# Side-chain changes in a minibinder against a Paenibacillus putative methyltransferase

Target, a putative type 12 methyltransferase from Paenibacillus (possibly one domain of it): MGNTDKFEMIANKYDTSERIQIAKVSSNTNIFMAQVLLHIHDVELVLSRLYEVLNESGHLLIVDFNKNEKIVSDMVHNGFDQAELTDMMTKIGYRDIQSKTFYTGSKIFMGYDASLFILDSRK

Starting binder, 87 residues: DSPPEEEFEPDDDGAVLVIQDDDGVTIYFFSEDGTVERYHISAPAETLRVIEIPDDENTLILRVGNYVFEISVDDDGKLRVRLRRRQ

Predicted starting complex, target first:
């Protein structure tokens, strides 16, 4: 049974909710997500679960779109405000949170111009 | 699955999840149609994750043991993940 089966990850970009279940592992768990979080219905719950599976000083890195109020979709969030996301993650327990917009592109978010940020955090 | 040795391109709005643990690194690519591709790289657990944000602002570098993930967005807005083995 491989690591994929242990993580029971279910990605459903077009259904009501999506849960990422990551089996606890016994050491240096680090997680990087690119354009995953905008598909997650309950962002705070998933971030809380990821916090539980990170080992001490493990990192969660998030790449996603900055909030774009021109985007209206029932299937995805319209991006994230870095300060709001940082506040949510701080309340969960993530520490040393730093984020930066690193890319701005034409028509990269549902046909709209948008920008991407990276957020680095640790347990 | 074998470790990828060349550039991956997810679908136009695809997603990437990378999980590093004691057994190595598992990479998931999620396509718009719900297809999930999975790759696993066996690596020692002692590797530390370091993110570098290059001055050119279009490529991120994630280091996982002896592998380097270069994450970029091309001119068409597609997310590219390039996996290289460190020399």
């Amino acid at each position: 049974m491989g690591n994929t089966d242990k993580f029971e990850m279910i990605a459903n970009k077009y259904d009501t909710s999506e849960r990422i279940q990551i089996a606890k592992v016994s050491s240096n768990t680090n997680i990087f997500m690119a354009q995953v979080l905008l598909h997650i219905h309950d962002v705070e719950l998933v971030l809380s679960r990821l916090y539980e599976v990170l080992n001490e000083s493990g990192h969660l890195l998030i790449v996603d779109f900055n909030k774009n109020e021109k985007i209206v979709s029932d299937m995805v969030h319209n991006g994230f405000d870095q300060a709001e996301l940082t506040d949510m993650m701080t309340k969960i327990g993530y520490r040393d949170i730093q984020s930066k917009t690193f890319y701005t592109g034409s028509k990269i978010f549902m046909g709209y111009d948008a920008s991407l940020f990276i957020l680095d955090s640790r347990k | 699955d074998s470790p990828p040795e060349e550039e991956f391109e997810p679908d136009d709005d695809g997603a990437v999840l990378v999980i590093q643990d004691d057994d190595g690194v598992t990479i998931y690519f999620f396509s718009e149609d719900g297809t999930v591709e999975r790759y696993h790289i066996s690596a020692p657990a002692e590797t530390l994750r370091v993110i570098e944000i290059p001055d050119d602002e279009n490529t991120l570098i994630l280091r996982v043991g002896n592998y380097v993930f270069e994450i970029s967005v091309d001119d068409d807005g597609k997310l590219r993940v390039r996996l290289r083995r460190r020399q």

The site centred on the target strand from Asn30 to Ala34. The binder's first strand paired with it through backbone hydrogen bonds from Val16, Val18 and Gln20. Other binder side chains covered a largely hydrophobic target surface that included Phe32, Leu61, Phe102, Tyr103, Leu116 and Ile118.

All structures and binding changes described here were computed, and none was observed experimentally. Each mutant was made from, and compared with, the best design up to that point, called the working design.

## V16Y + L17I + T26N

In the binder's first strand, Val16 hydrogen-bonded to the backbone of target Ala34 and Leu17 lay against target Met33. Thr26, in the second strand, had no lasting target contact. Predicted affinity held level, and the changes were not kept. The binder repositioned, with Tyr16 retaining the backbone bond and also resting on Ala34, while Ile17 met target Val36. Asn26 stayed clear of the target.

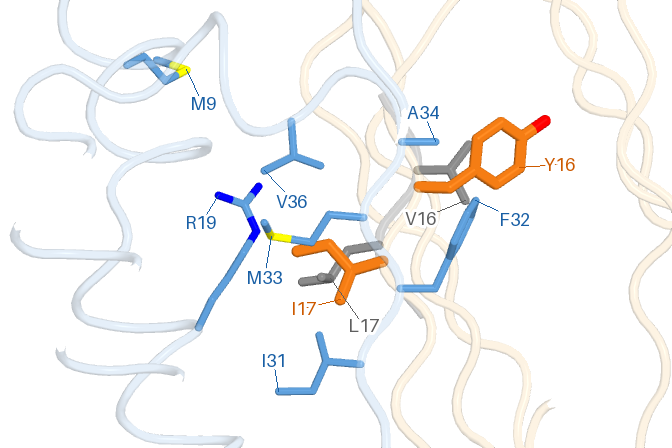
L17I and V16Y near target Phe32, Met33, Ala34 and Val36, with old side chains in gray, new ones in orange and target residues in blue. Dashes in these pictures mark polar contacts in a single prediction; the text counts only contacts that most of the models share.

## V16L

Binder Val16 contributed its backbone bond to target Ala34. With leucine there, predicted affinity was essentially unchanged, so valine stayed. Leu16 preserved the bond and reached target Phe32, but binder Ala15 and Ile51 each lost a contact. A bond made by the main chain may explain why this position tolerated different side chains.

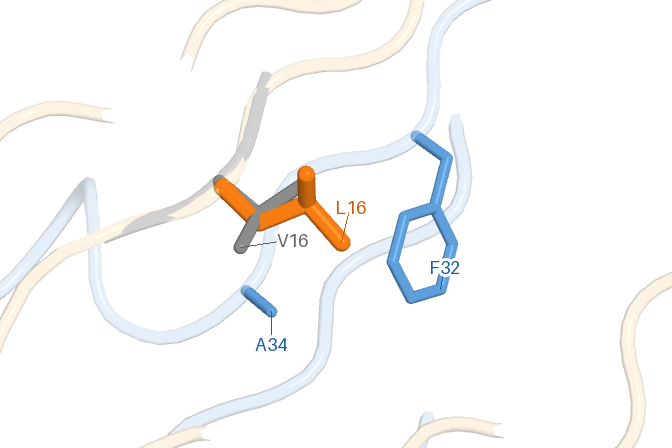
V16L beside target Phe32 and Ala34.

## E32Y

Binder Glu32 sat in a loop without a consistent target partner. The mutant showed no clear change in predicted affinity and was set aside. The binder moved, but Tyr32 only grazed target Ile10, probably burying too little surface to matter.

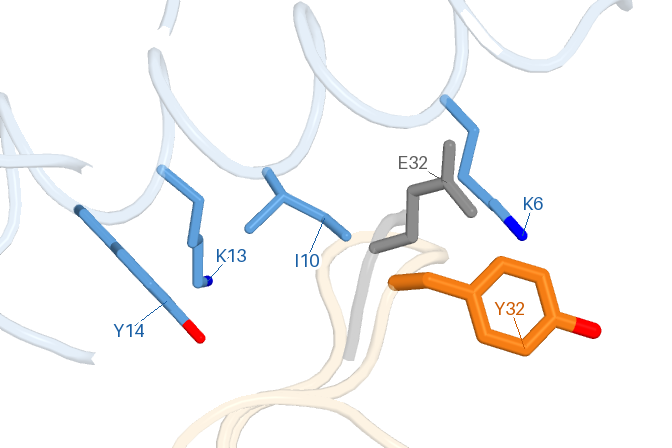
E32Y near target Lys6, Ile10, Lys13 and Tyr14.

## G14S + L17I + V73I

Binder Gly14 brushed target Gln35, Leu17 lay against target Met33, and Val73, in the sixth strand, touched target Tyr103 and Leu116. Predicted affinity rose, and this mutant became the working design.

The binder settled differently, with Ile17 spanning target Met33 and Val36, and Ile73 adding target Phe102. Ser14 still only brushed Gln35. Binder Gly77 gained a backbone hydrogen bond to Gln35, while binder Asp74 lost one to Tyr103. Fuller hydrophobic packing was a plausible cause, although no single change could be credited.

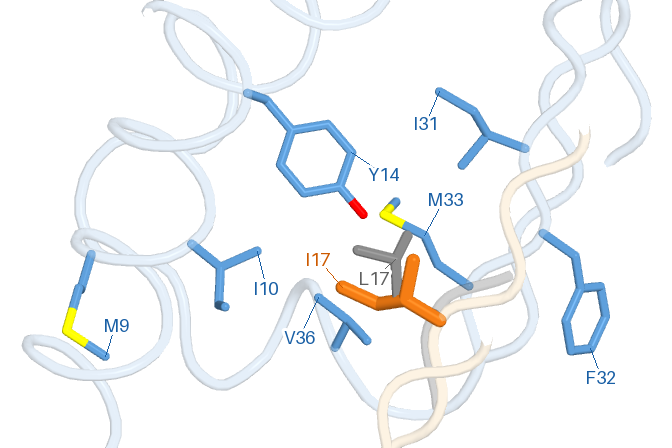
L17I among target Tyr14, Ile31, Met33 and Val36.

## V50L + E57G + L60I

Binder Val50, in the fourth strand, touched target Leu61, and Leu60, in the fifth, met target Phe32, Phe102 and Ile118. The loop residue Glu57 skimmed target Phe102 and Tyr103. The combination raised predicted affinity and was carried forward.

Ile60 added target Val63, whereas Leu50 and Gly57 kept their predecessors' partners. Binder Ile17 lost target Met33. Isoleucine may have fitted the hydrophobic patch better, or glycine may have eased the loop, but these effects were not separated.

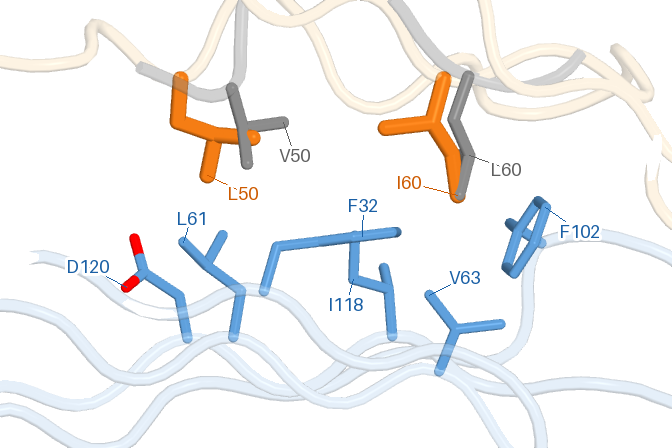
L60I and V50L against target Phe32, Leu61, Val63, Phe102 and Ile118.

## D76Y

Binder Asp76, in a loop, lightly touched target Lys107 and Ile108. Tyrosine left predicted affinity where it was and was not adopted. Its contacts were equally marginal, suggesting that the ring found no pocket, and binder Ile53 lost a backbone hydrogen bond to target Lys100.

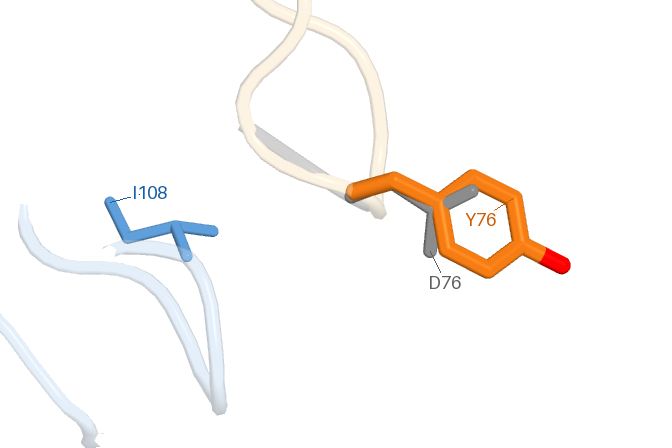
D76Y next to target Ile108.

## I19Y + T47Q + G77L

In the binder, first-strand Ile19 rested on target Ile31, loop residue Thr47 grazed target Asn30, and seventh-strand Gly77 made a backbone bond to target Gln35. Predicted affinity fell sharply, and the mutant was discarded.

Tyr19 still met Ile31, but Gln47 had no regular partner, and Leu77 exchanged the Gln35 bond for contacts with target Phe65 and Ile108. The binder was displaced, and its Ile53 left target Lys100. Added bulk at position 19 or 77 may have forced this movement.

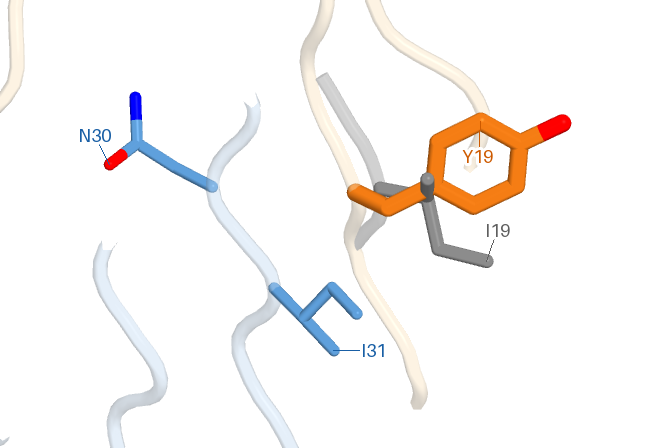
I19Y beside target Asn30 and Ile31.

## I17M + D56M + G57R

Binder Ile17 contacted target Val36. In a binder loop, Asp56 had no stable partner and Gly57 skimmed target Phe102 and Tyr103. These changes lowered predicted affinity and were dropped.

Met17 touched target Met33 instead of Val36, Met56 made no lasting contact, and Arg57 only grazed Phe102. As the binder moved, target Lys100 lost its salt bridge with binder Asp55 and its hydrogen bond with binder Ile53. Making the loop more positive near this lysine may have contributed.

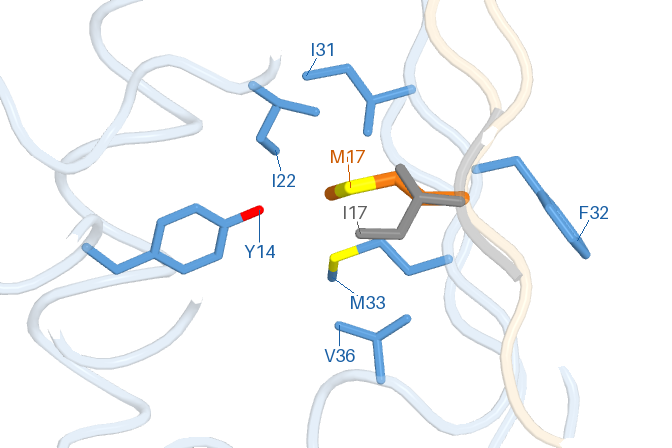
I17M near target Ile31, Met33 and Val36.

## E37P

Binder Glu37 lay in the third strand, with no persistent target contact. Predicted affinity fell with proline, so glutamate was retained. Pro37 was no more engaged, and the contacts did not explain the loss. Proline lacks a backbone amide hydrogen and may have disturbed the binder's own sheet.

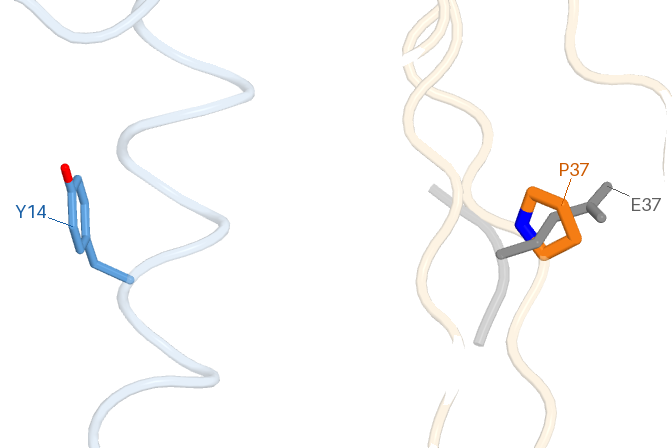
E37P with target Tyr14.

## D22N

Binder Asp22, just past the first strand, lay against target Ser26. Asparagine made little difference to predicted affinity and was not kept. Asn22 hydrogen-bonded to target Ser27 instead, apparently an even trade along this polar loop.

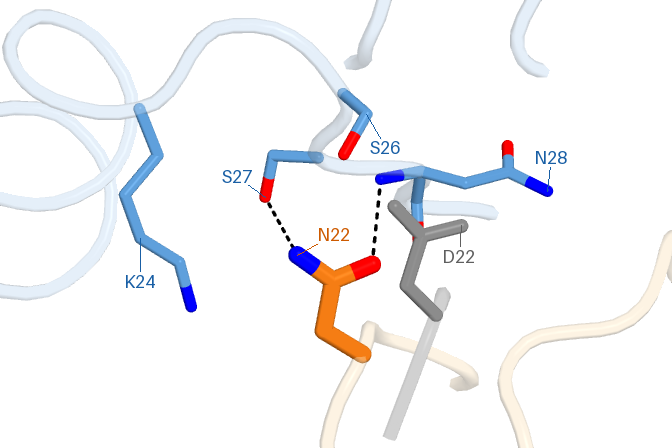
D22N near target Lys24, Ser26, Ser27 and Asn28.

## V18F

Binder Val18 met target Phe32 through both backbone hydrogen bonding and side-chain packing. Predicted affinity rose, and phenylalanine entered the working design. Phe18 kept both interactions, probably covering the target's ring more fully than valine could. The gain came even though binder Ile19 lost target Ile31 and binder Ile53 lost its bond to target Lys100.

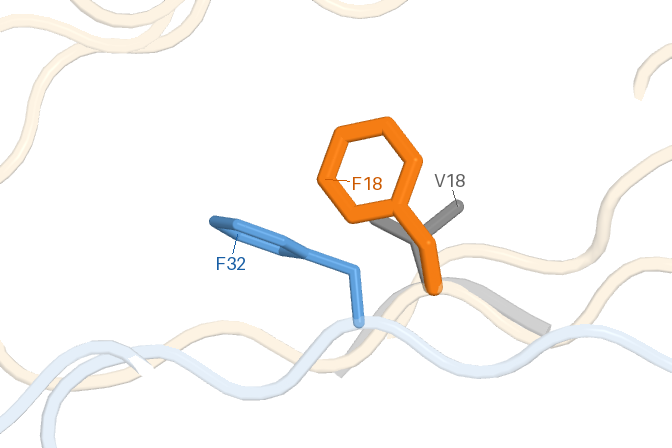
V18F against target Phe32.

## D13A + S14E

At the start of the binder's first strand, Asp13 had no settled partner and Ser14 brushed target Ala34 and Gln35. The pair brought a rise in predicted affinity and was retained.

Glu14 made a backbone hydrogen bond to Gln35, and both lay against and hydrogen-bonded to target His39. Binder Ile19 regained target Ile31 and added target Tyr14, while Ala13 remained unengaged. Glutamate's longer reach was a likely reason, though removing the neighbouring negative charge may also have helped.

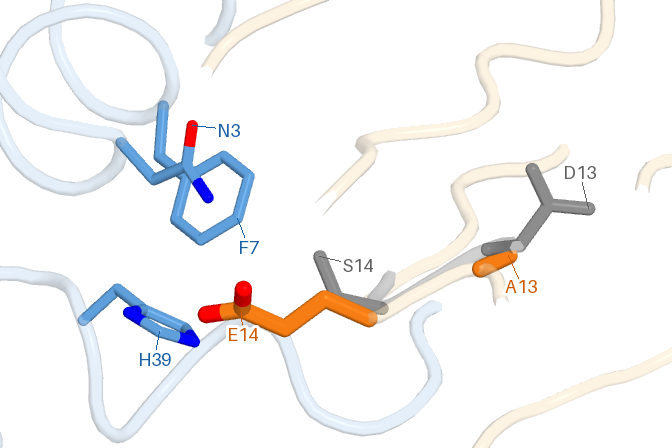
S14E and D13A near target Asn3, Phe7 and His39.

## I60W

Binder Ile60 sat against target Phe32, Val63 and Phe102. Tryptophan caused predicted affinity to fall and was rejected. Trp60 kept these partners and added target Leu116, but the binder shifted. Its Glu14 lost the hydrogen bond to target His39, and its Ala15 and Ile19 left target Phe7 and Tyr14, respectively. The large ring probably levered other parts of the interface apart.

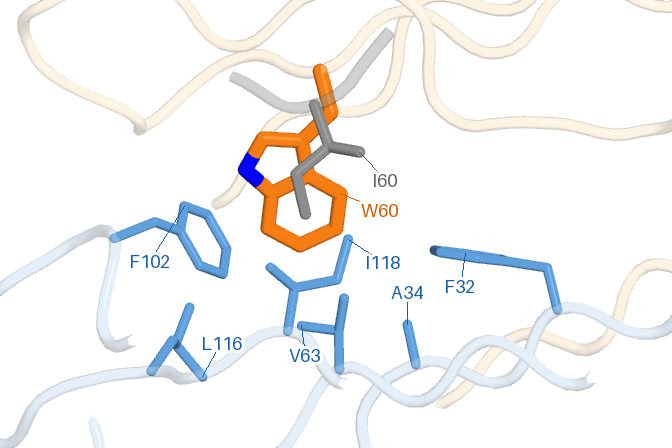
I60W among target Phe32, Val63, Phe102 and Leu116.

## A15I + I19V + D55I

Along the binder's first strand, Ala15 touched target Phe7 and Val36, and Ile19 touched target Tyr14 and Ile31. Loop residue Asp55 had no regular partner by this stage. Predicted affinity fell, leaving the working design as it was.

Ile15 contacted Val36 and target His39, while binder Glu14 lost its hydrogen bond to that histidine. Val19 merely grazed target Asn30, and Ile55 stayed unengaged. Crowding at position 15 and underfilling at position 19 were both possible causes.

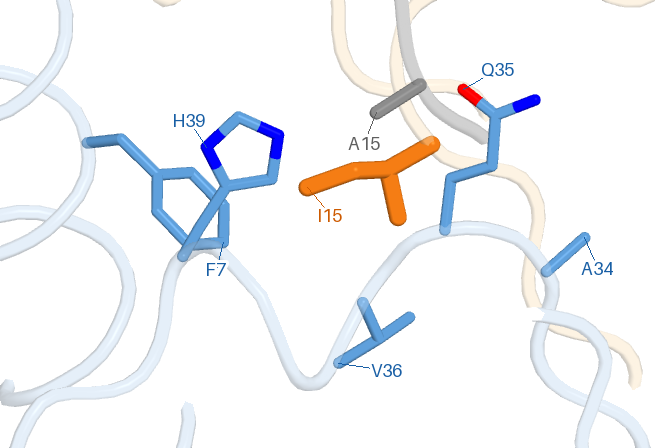
A15I near target Phe7, Val36 and His39.

## D21E

Binder Asp21, at the end of the first strand, lightly touched target Gln21, Ser27 and Asn28. Predicted affinity hardly moved, and aspartate remained. Glu21 brushed target Ile22 and Asn28, so its extra length seemed to buy no firm interaction.

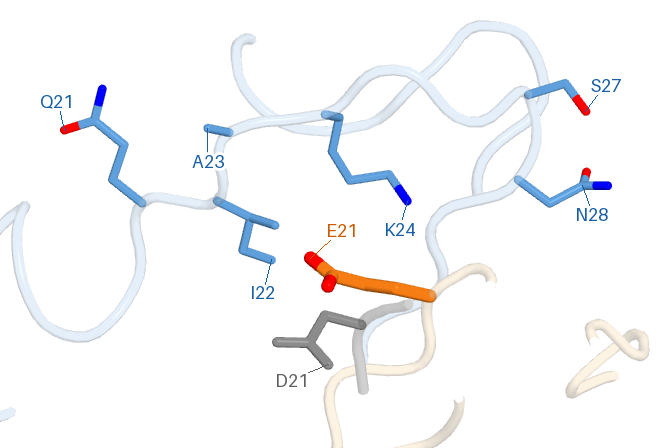
D21E near target Gln21, Ile22, Ser27 and Asn28.

## F18Y

Binder Phe18 lay against target Phe32 and hydrogen-bonded to its backbone. Predicted affinity fell with tyrosine, and phenylalanine was kept. Tyr18 preserved both interactions, and binder Ile17 and Leu48 even gained contacts, so the contacts did not account for the decline. Placing a polar hydroxyl in hydrophobic surroundings may have carried a desolvation cost.

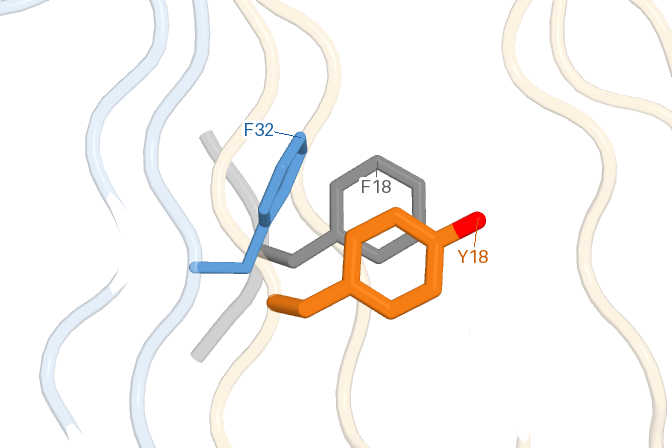
F18Y against target Phe32.

## The final design

The best design carried D13A + G14E + L17I + V18F + V50L + E57G + L60I + V73I, with position 14 having passed through serine. Its predicted affinity was far above that of the starting binder, and its interface was modelled with confidence.

Final sequence: DSPPEEEFEPDDAEAVIFIQDDDGVTIYFFSEDGTVERYHISAPAETLRLIEIPDDGNTIILRVGNYVFEISIDDDGKLRVRLRRRQ

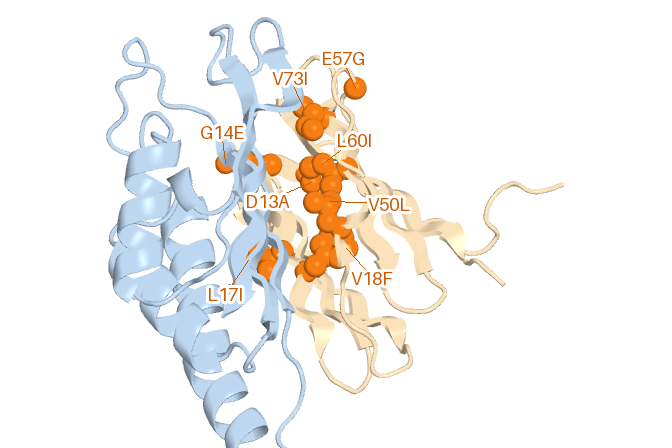
The final complex, with the target in pale blue, the binder in pale orange and side chains that differ from the start as orange spheres.

## What the target wants from a binder

The predictions favored a strand pairing binder positions 16, 18 and 20 with target Ala34, Phe32 and Asn30, backed by hydrophobic cover over Phe32. The clearest side-chain preference was at binder position 18, where phenylalanine outperformed both valine and tyrosine. Aliphatic residues at binder positions 50, 53, 60, 62, 71 and 73 covered the patch around target Phe32, Val63, Phe102 and Ile118.

Along the paired strand, the favored binder had Glu14 reaching target His39, a small Ala15 by target Phe7, Ile17 on target Val36, and Ile19 against target Tyr14 and Ile31. Binder Gly77 added a backbone bond to target Gln35. Support for these choices came from combined changes and was less certain.

The predictions argued against tryptophan at binder position 60, a hydroxyl on the ring at 18 and proline in the strand at 37. More tentatively, they disfavored extra bulk at 15 or 77, replacing Ile19, and added positive charge near target Lys100. Single changes at peripheral binder positions 21, 22, 32 and 76 offered no predicted gain.